# Minibinder edits against a bacterial type III effector

Target, a bacterial type III effector: MPITTFINKVKTNQSVSFDDTMHIINEHYQYTPTTFSNGLGDNSVTNAAGSNEGSCKIFAFAQLNQLDQQHTLNLFGDFYHQDVLNDPDGNDHQNIRNFMQYGWEGIQFSETNSLRLK

Starting minibinder: QLPLPVTFEAIDAAGRRRRILLDRESGEFQYAYRLSPRRVALGARRDGRLEETELRFASPAEADEFRRSLRRVIPL

Predicted starting complex, target first:
Amino acid sequence: MPITTFINKVKTNQSVSFDDTMHIINEHYQYTPTTFSNGLGDNSVTNAAGSNEGSCKIFAFAQLNQLDQQHTLNLFGDFYHQDVLNDPDGNDHQNIRNFMQYGWEGIQFSETNSLRLK
Amino acid sequence: QLPLPVTFEAIDAAGRRRRILLDRESGEFQYAYRLSPRRVALGARRDGRLEETELRFASPAEADEFRRSLRRVIPL
Repeated sequence: MPITTFINKVKTNQSVSFDDTMHIINEHYQYTPTTFSNGLGDNSVTNAAGSNEGSCKIFAFAQLNQLDQQHTLNLFGDFYHQDVLNDPDGNDHQNIRNFMQYGWEGIQFSETNSLRLK
Repeated sequence: QLPLPVTFEAIDAAGRRRRILLDRESGEFQYAYRLSPRRVALGARRDGRLEETELRFASPAEADEFRRSLRRVIPL
């Protein structure tokens, strides 16, 4: 599937899975593991390069394609819609939970080249 | 839903039998997606690198069960 077709699907609020998101990213981009922070203040978490790589790919992809906060959350599929939303007091998937609270203001990459078009 | 830990068997692209143990919190398994009814691309860290391996399962149902079980161990 072309990137533009996938992005239009996301922007029109059509359902996508985490697996769909990973497939599109891996099909079209060369990935370089990158350190990034997520959240503001005392609740900020730092993701070392090579950890939580699904989150790294999603935030890099969504930033490159100028997706808003909600469209970006939808890229996580059932990790967001089921695991996080059905357990608001949980402590798993911290990158999703922090992004729900702080949005794009809390996202900072150490380098700008996590994803490069093939 | 199968209880963790769980083991799956598949054939890799070189024709070798692979045994995949899915256990919570290893950090090894990062993603998967379906290539065909019995084939799954698996993203896993090995020797400090993220590598993608193609796995062929005995049936479409087993491939689907593998993907469902895998999501329970993906770190985010």

All structures and binding effects here were predicted by computation, and none was measured.

## A32V and L50I

Binder A32, on strand 3, grazed target D19, and binder L50, on strand 5, rested on the target's Y31. Predicted affinity for A32V with L50I was severely compromised, so the starting design remained the incumbent. No reliable pose emerged to explain the cost of these modest edits.

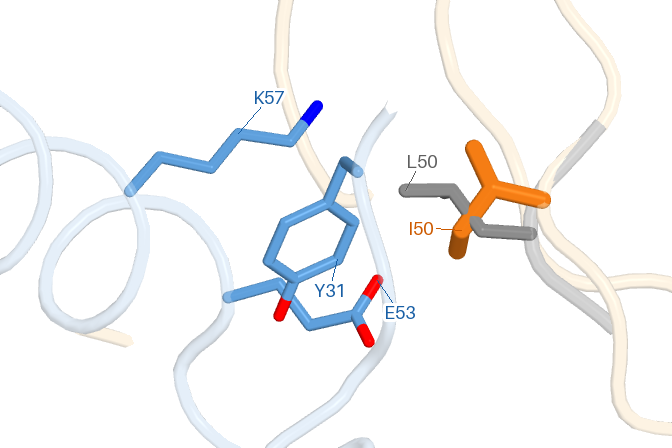
L50I near target Y31, E53 and K57, with the old side chain gray, the new one orange and target residues blue. Throughout, dashed lines are the polar contacts of just the one model drawn; only those that persist from model to model count as bonds in the text.

## L76A

The binder's terminal L76 nestled among target F18, G54, F76, F79 and H93. For this binder, L76A was predicted to hinder binding greatly. The mutant could not be placed with confidence, probably because alanine was too small to fill this aromatic pocket.

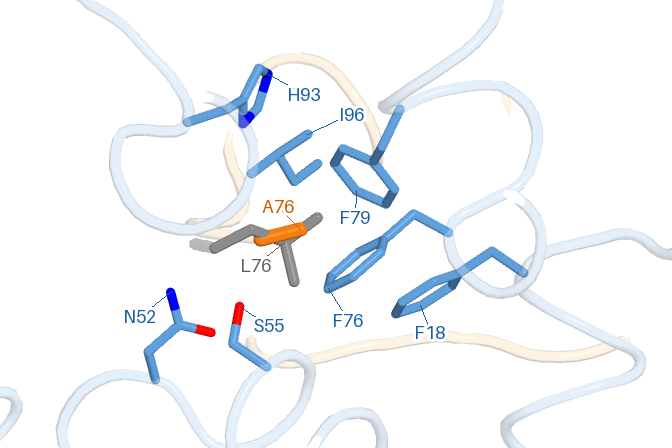
L76A among target F18, F76, F79 and H93.

## Y31D and A32K

On strand 3, binder Y31 lay against target M22 and hydrogen-bonded to N26, while binder A32 grazed target D19. The Y31D/A32K mutant's modelled grip was looser than before. The pose shifted, binder Q30 lost target E53, and the new lysine found no steady partner. Losing the ring and placing an acid near target D19 may both have contributed.

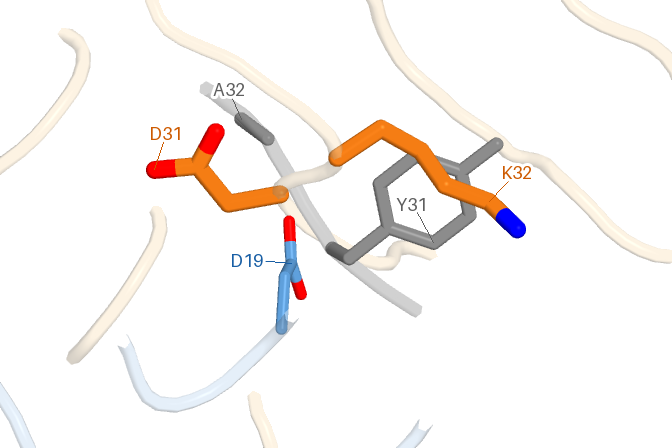
Y31D and A32K near target D19, with the old binder laid onto the new pose.

## R71L

Binder R71, on helix 1, leaned on target F79 and formed a salt bridge with D83. Against the incumbent, the computed outcome for R71L was a large loss. No dependable pose was found, which suggested that a hydrophobic side chain could not replace the charge pair.

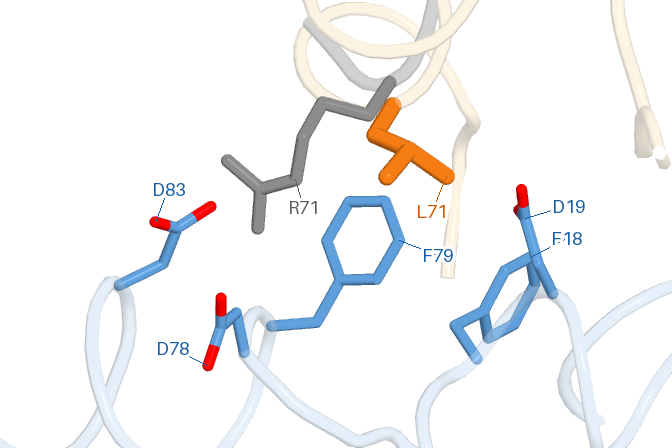
R71L beside target D78, F79 and D83.

## Y31F and R71G

Binder Y31 contacted target M22 and N26, and binder R71 contacted target F79 and D83. Modelled with the target, the Y31F/R71G mutant seemed a much weaker binder, with no convincing pose. Losing the arginine could have been enough, so the value of the tyrosine hydroxyl remained unknown.

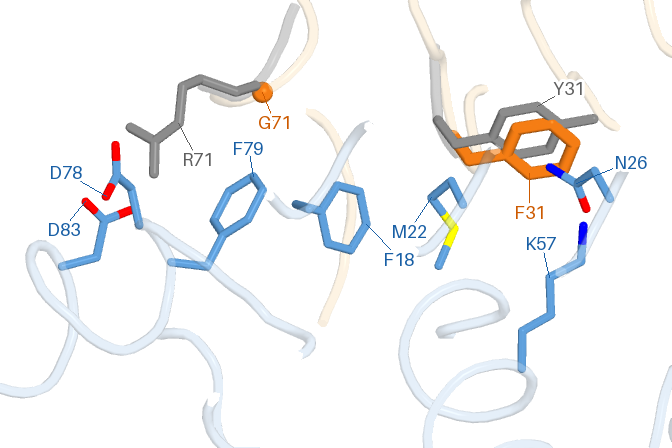
Y31F and R71G with target M22, N26, F79 and D83.

## I74F

Binder I74, in the terminal loop, touched target F18 and F79. Predicted affinity for I74F was sharply reduced. The mutant's placement was uncertain, perhaps because a rigid ring was too bulky for the space beside these phenylalanines.

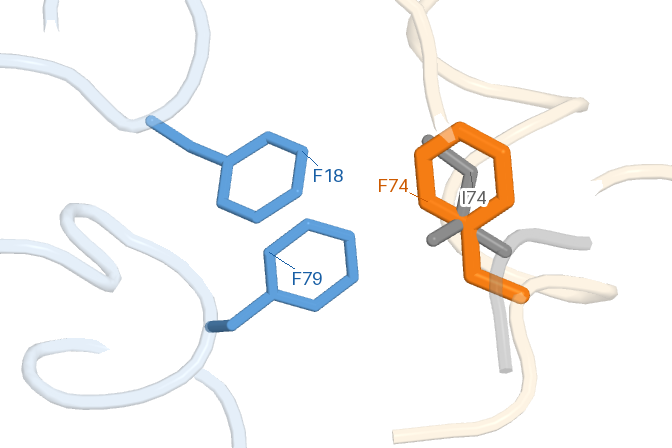
I74F beside target F18 and F79.

## P75D

Binder P75, in the same loop, only brushed target N52. P75D was predicted to help binding, and this mutant became the incumbent. The aspartate hydrogen-bonded to the backbone of target H93, and the backbone of binder L76 gained hydrogen bonds to target H93 and Q94. Some packing was lost, including binder I74 against target F18, but replacing proline may have freed the tail to make these polar contacts.

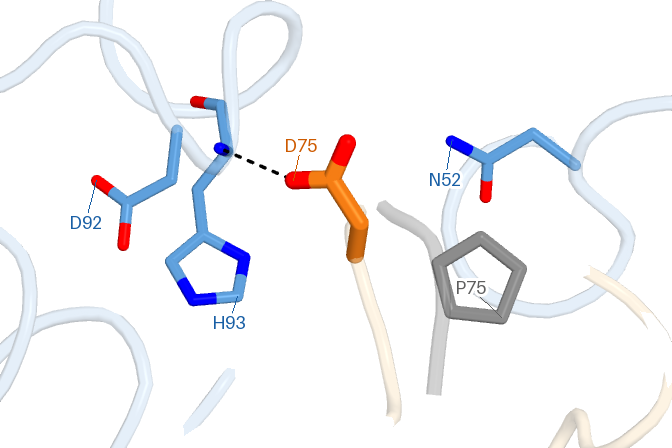
P75D near target N52, D92 and H93.

## Y33N and R71K

Binder Y33, on strand 3, covered target D19, M22, H23 and N26, while binder R71 engaged target F79 and D83. The Y33N/R71K mutant's predicted grip was far looser than the incumbent's, and its pose was unresolved. Lysine kept the charge, but either its shorter reach or the missing ring could have been responsible.

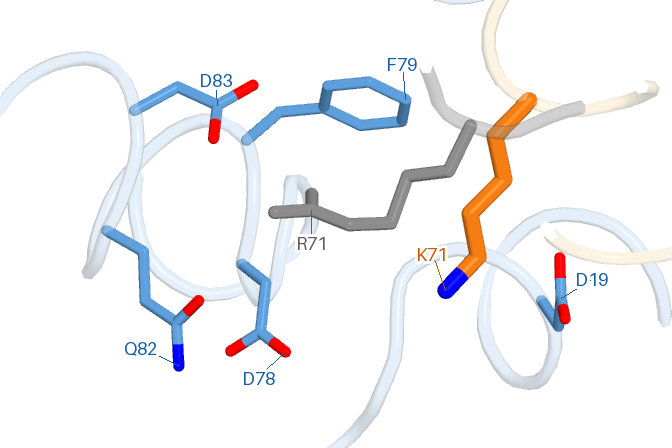
R71K near target D78, F79 and D83.

## L35H

Binder L35, on strand 3, had no lasting target contact. Relative to the incumbent, the computed outcome for L35H was a loss. The histidine just grazed target H23, which did not explain the decline.

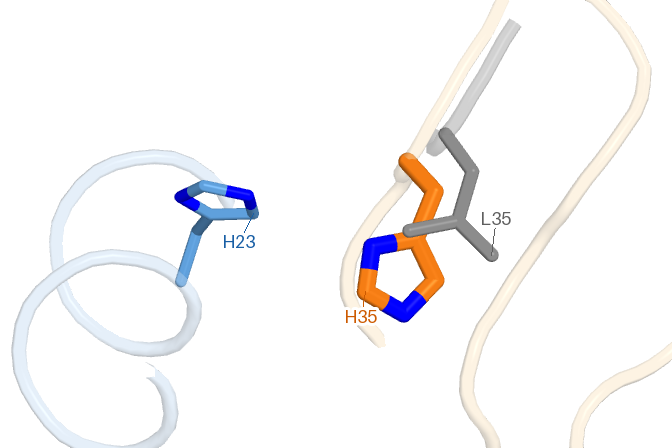
L35H near target H23.

## R68E

Binder R68, on helix 1, had no steady partner on the target. In the modelled complex, the R68E mutant seemed about the same as a binder, and the edit was not kept. Glutamate found no partner either, which probably explained why the charge reversal was tolerated.

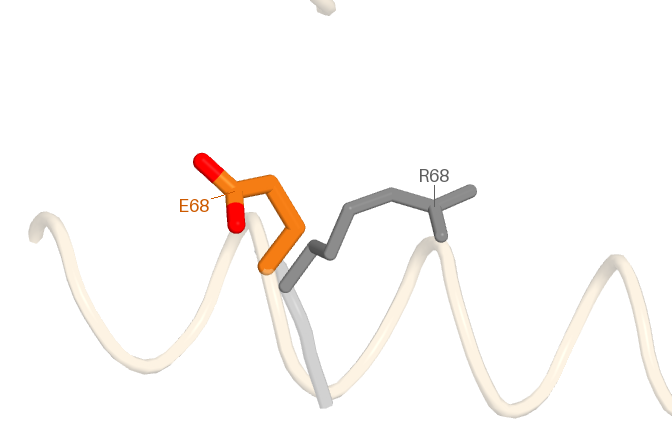
R68E, with no target residue close enough to draw.

## Y33S

Binder Y33 lay across D19, M22, H23 and N26 on a target helix. Predicted affinity for Y33S was compromised. Serine hydrogen-bonded to the backbone of target D19, but binder R45 and L50 lost contacts elsewhere. The new bond apparently could not make up for the ring's broad packing.

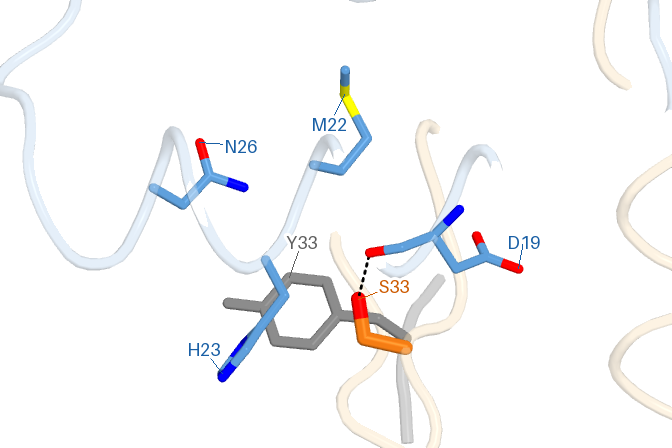
Y33S against target D19, M22, H23 and N26.

## Y33E

This edit put an acid where binder Y33 met the same helical patch. Y33E was predicted to hinder binding severely. Glutamate touched only target D19, and the pose shifted, parting binder Q30 from target E53 and binder Y31 from target M22. Repulsion from target D19 plausibly added to the cost of losing the ring.

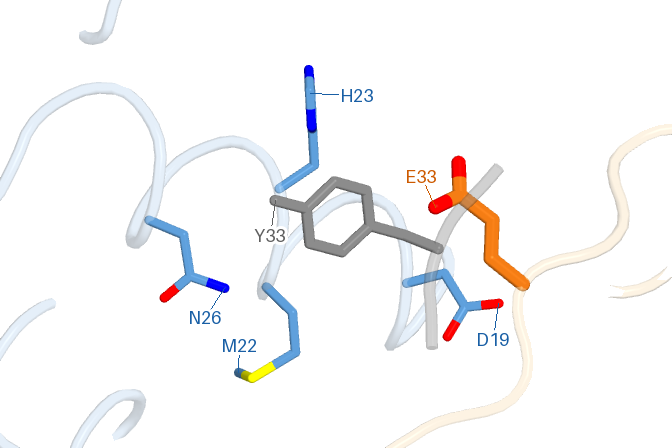
Y33E against target D19, M22, H23 and N26.

## Y31R

In the incumbent, binder Y31 sat against target F18 and M22 and hydrogen-bonded to N26. The Y31R mutant's computed grip was far looser than before. No reliable pose emerged, and a flexible, charged side chain probably suited this hydrophobic patch poorly.

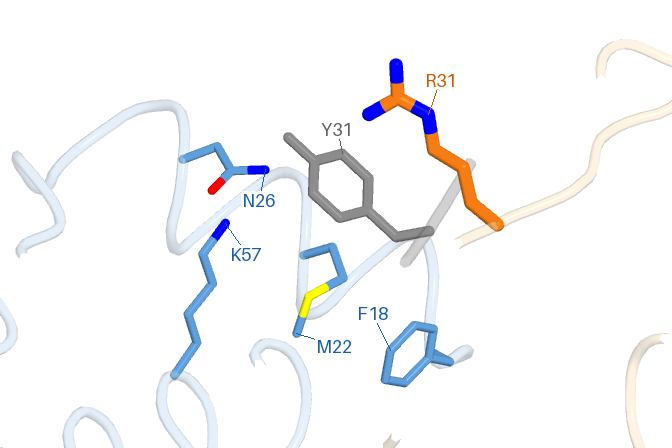
Y31R near target F18, M22 and N26.

## R71I

Binder R71 still rested on target F79 and paired with D83. Compared with the incumbent, the predicted outcome for R71I was a large loss. Isoleucine kept the contact with target F79 but could not form the salt bridge, which strengthened the inference from R71L that packing alone was insufficient.

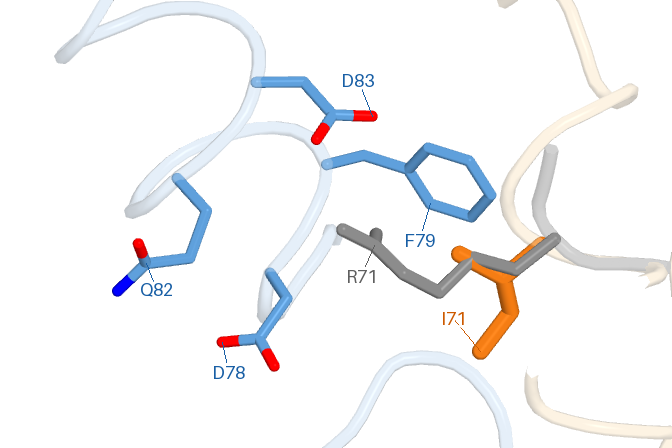
R71I beside target F79 and D83.

## L50D and L76R

Binder L50 touched target Y31 and E53, and binder L76 filled the pocket lined by target F18, F76, F79 and I96. Modelled with the target, the L50D/L76R mutant appeared a far weaker binder and had no trustworthy pose. Burying a charge in the pocket was a likely cost, although the edits were not tested separately.

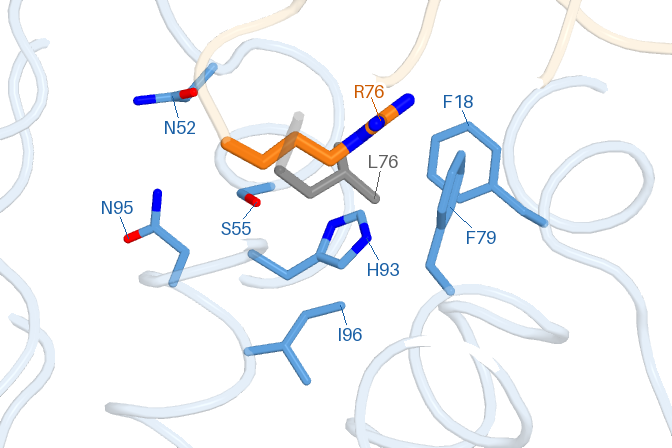
L76R among target F18, F79, H93 and I96.

## Y33R and G43Y

Binder Y33 spanned target D19, M22, H23 and N26, whereas binder G43, on strand 4, made no steady contact. Predicted affinity for Y33R with G43Y was improved, and both edits joined P75D in the incumbent.

The arginine lay against target H23, which the new tyrosine only brushed. Binder Y31 gained packing with target D19 and H23 and a hydrogen bond to H23, while binder Q30 and R45 lost hydrogen bonds to the target backbone. The pair may have seated binder Y31 better, but neither edit could be credited alone.

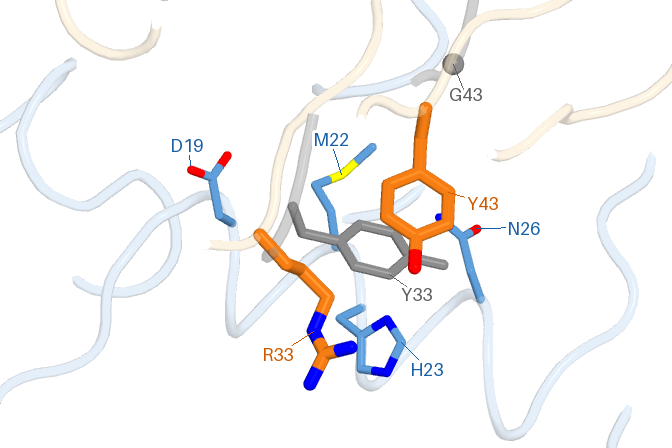
Y33R and G43Y near target D19, M22, H23 and N26.

## Q30E

Binder Q30, on strand 3, rested against target E53. Q30E was predicted to help binding and was carried into the incumbent. Glutamate lay against target M22 and K57, hydrogen-bonded to N26 and formed a salt bridge with K57. Binder R45 also regained packing with target E53 and no longer sat near the like charge of target K57. These gains apparently outweighed placing an acid close to target E53.

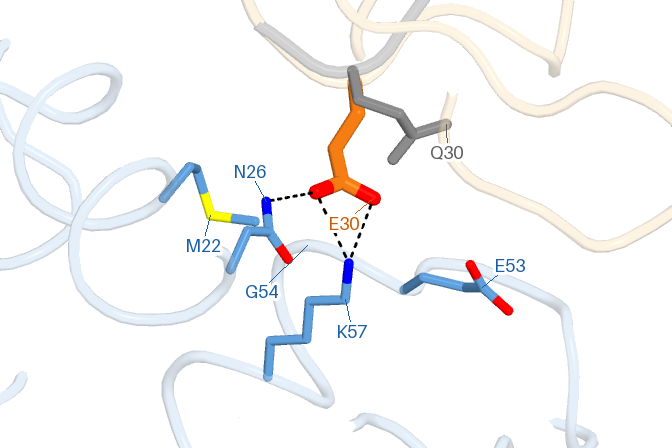
Q30E among target M22, N26, E53 and K57.

## Y31L

Binder Y31 now contacted target F18, D19, M22 and H23, with a hydrogen bond to H23. The Y31L mutant's modelled grip was much looser than the incumbent's. Leucine kept target D19 and M22 but lost F18 and H23, and binder R45 again approached target K57. The position seemed to need tyrosine's ring, and possibly its hydroxyl.

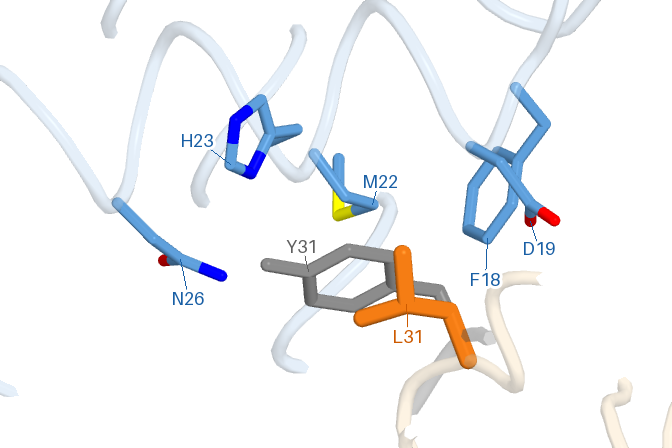
Y31L against target F18, D19, M22 and H23.

## Q30E, Y33R, G43Y and P75D together

The best design carried these four edits. It had a confidently modelled interface and was predicted to bind far better than the start.

Final sequence: QLPLPVTFEAIDAAGRRRRILLDRESGEFEYARRLSPRRVALYARRDGRLEETELRFASPAEADEFRRSLRRVIDL

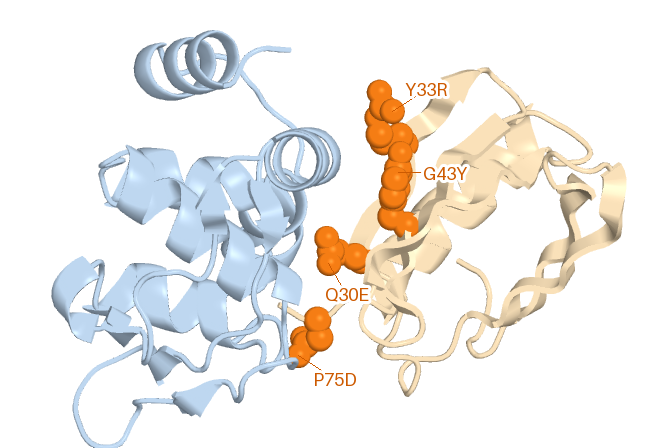
The whole final complex, with the target pale blue, the binder pale orange and the side chains that differ from the start as orange spheres.

## What the target wanted from a binder

In the binder's tail, the predictions favored leucine at 76 for the pocket of target F18, F76, F79 and I96, isoleucine at 74 against target F79, and aspartate at 75 for the backbone of target H93. Nearby, they favored arginine at binder 71, which could both lie on target F79 and pair with D83.

On the binder's sheet, they favored tyrosine at 31 across target F18, D19, M22 and H23. Charges were complementary, with binder E30 facing target K57 and binder R45, which was never edited, facing target E53. Binder R33 and Y43 were favored as a pair beside target H23.

The predictions argued against shrinking binder L76, enlarging I74, making R71 hydrophobic, replacing Y31 with leucine or arginine, or putting serine at 33 or histidine at 35. Acids depended on their neighbors: glutamate was favored beside target K57, whereas mutants that placed an acid beside target D19 were predicted to bind more weakly.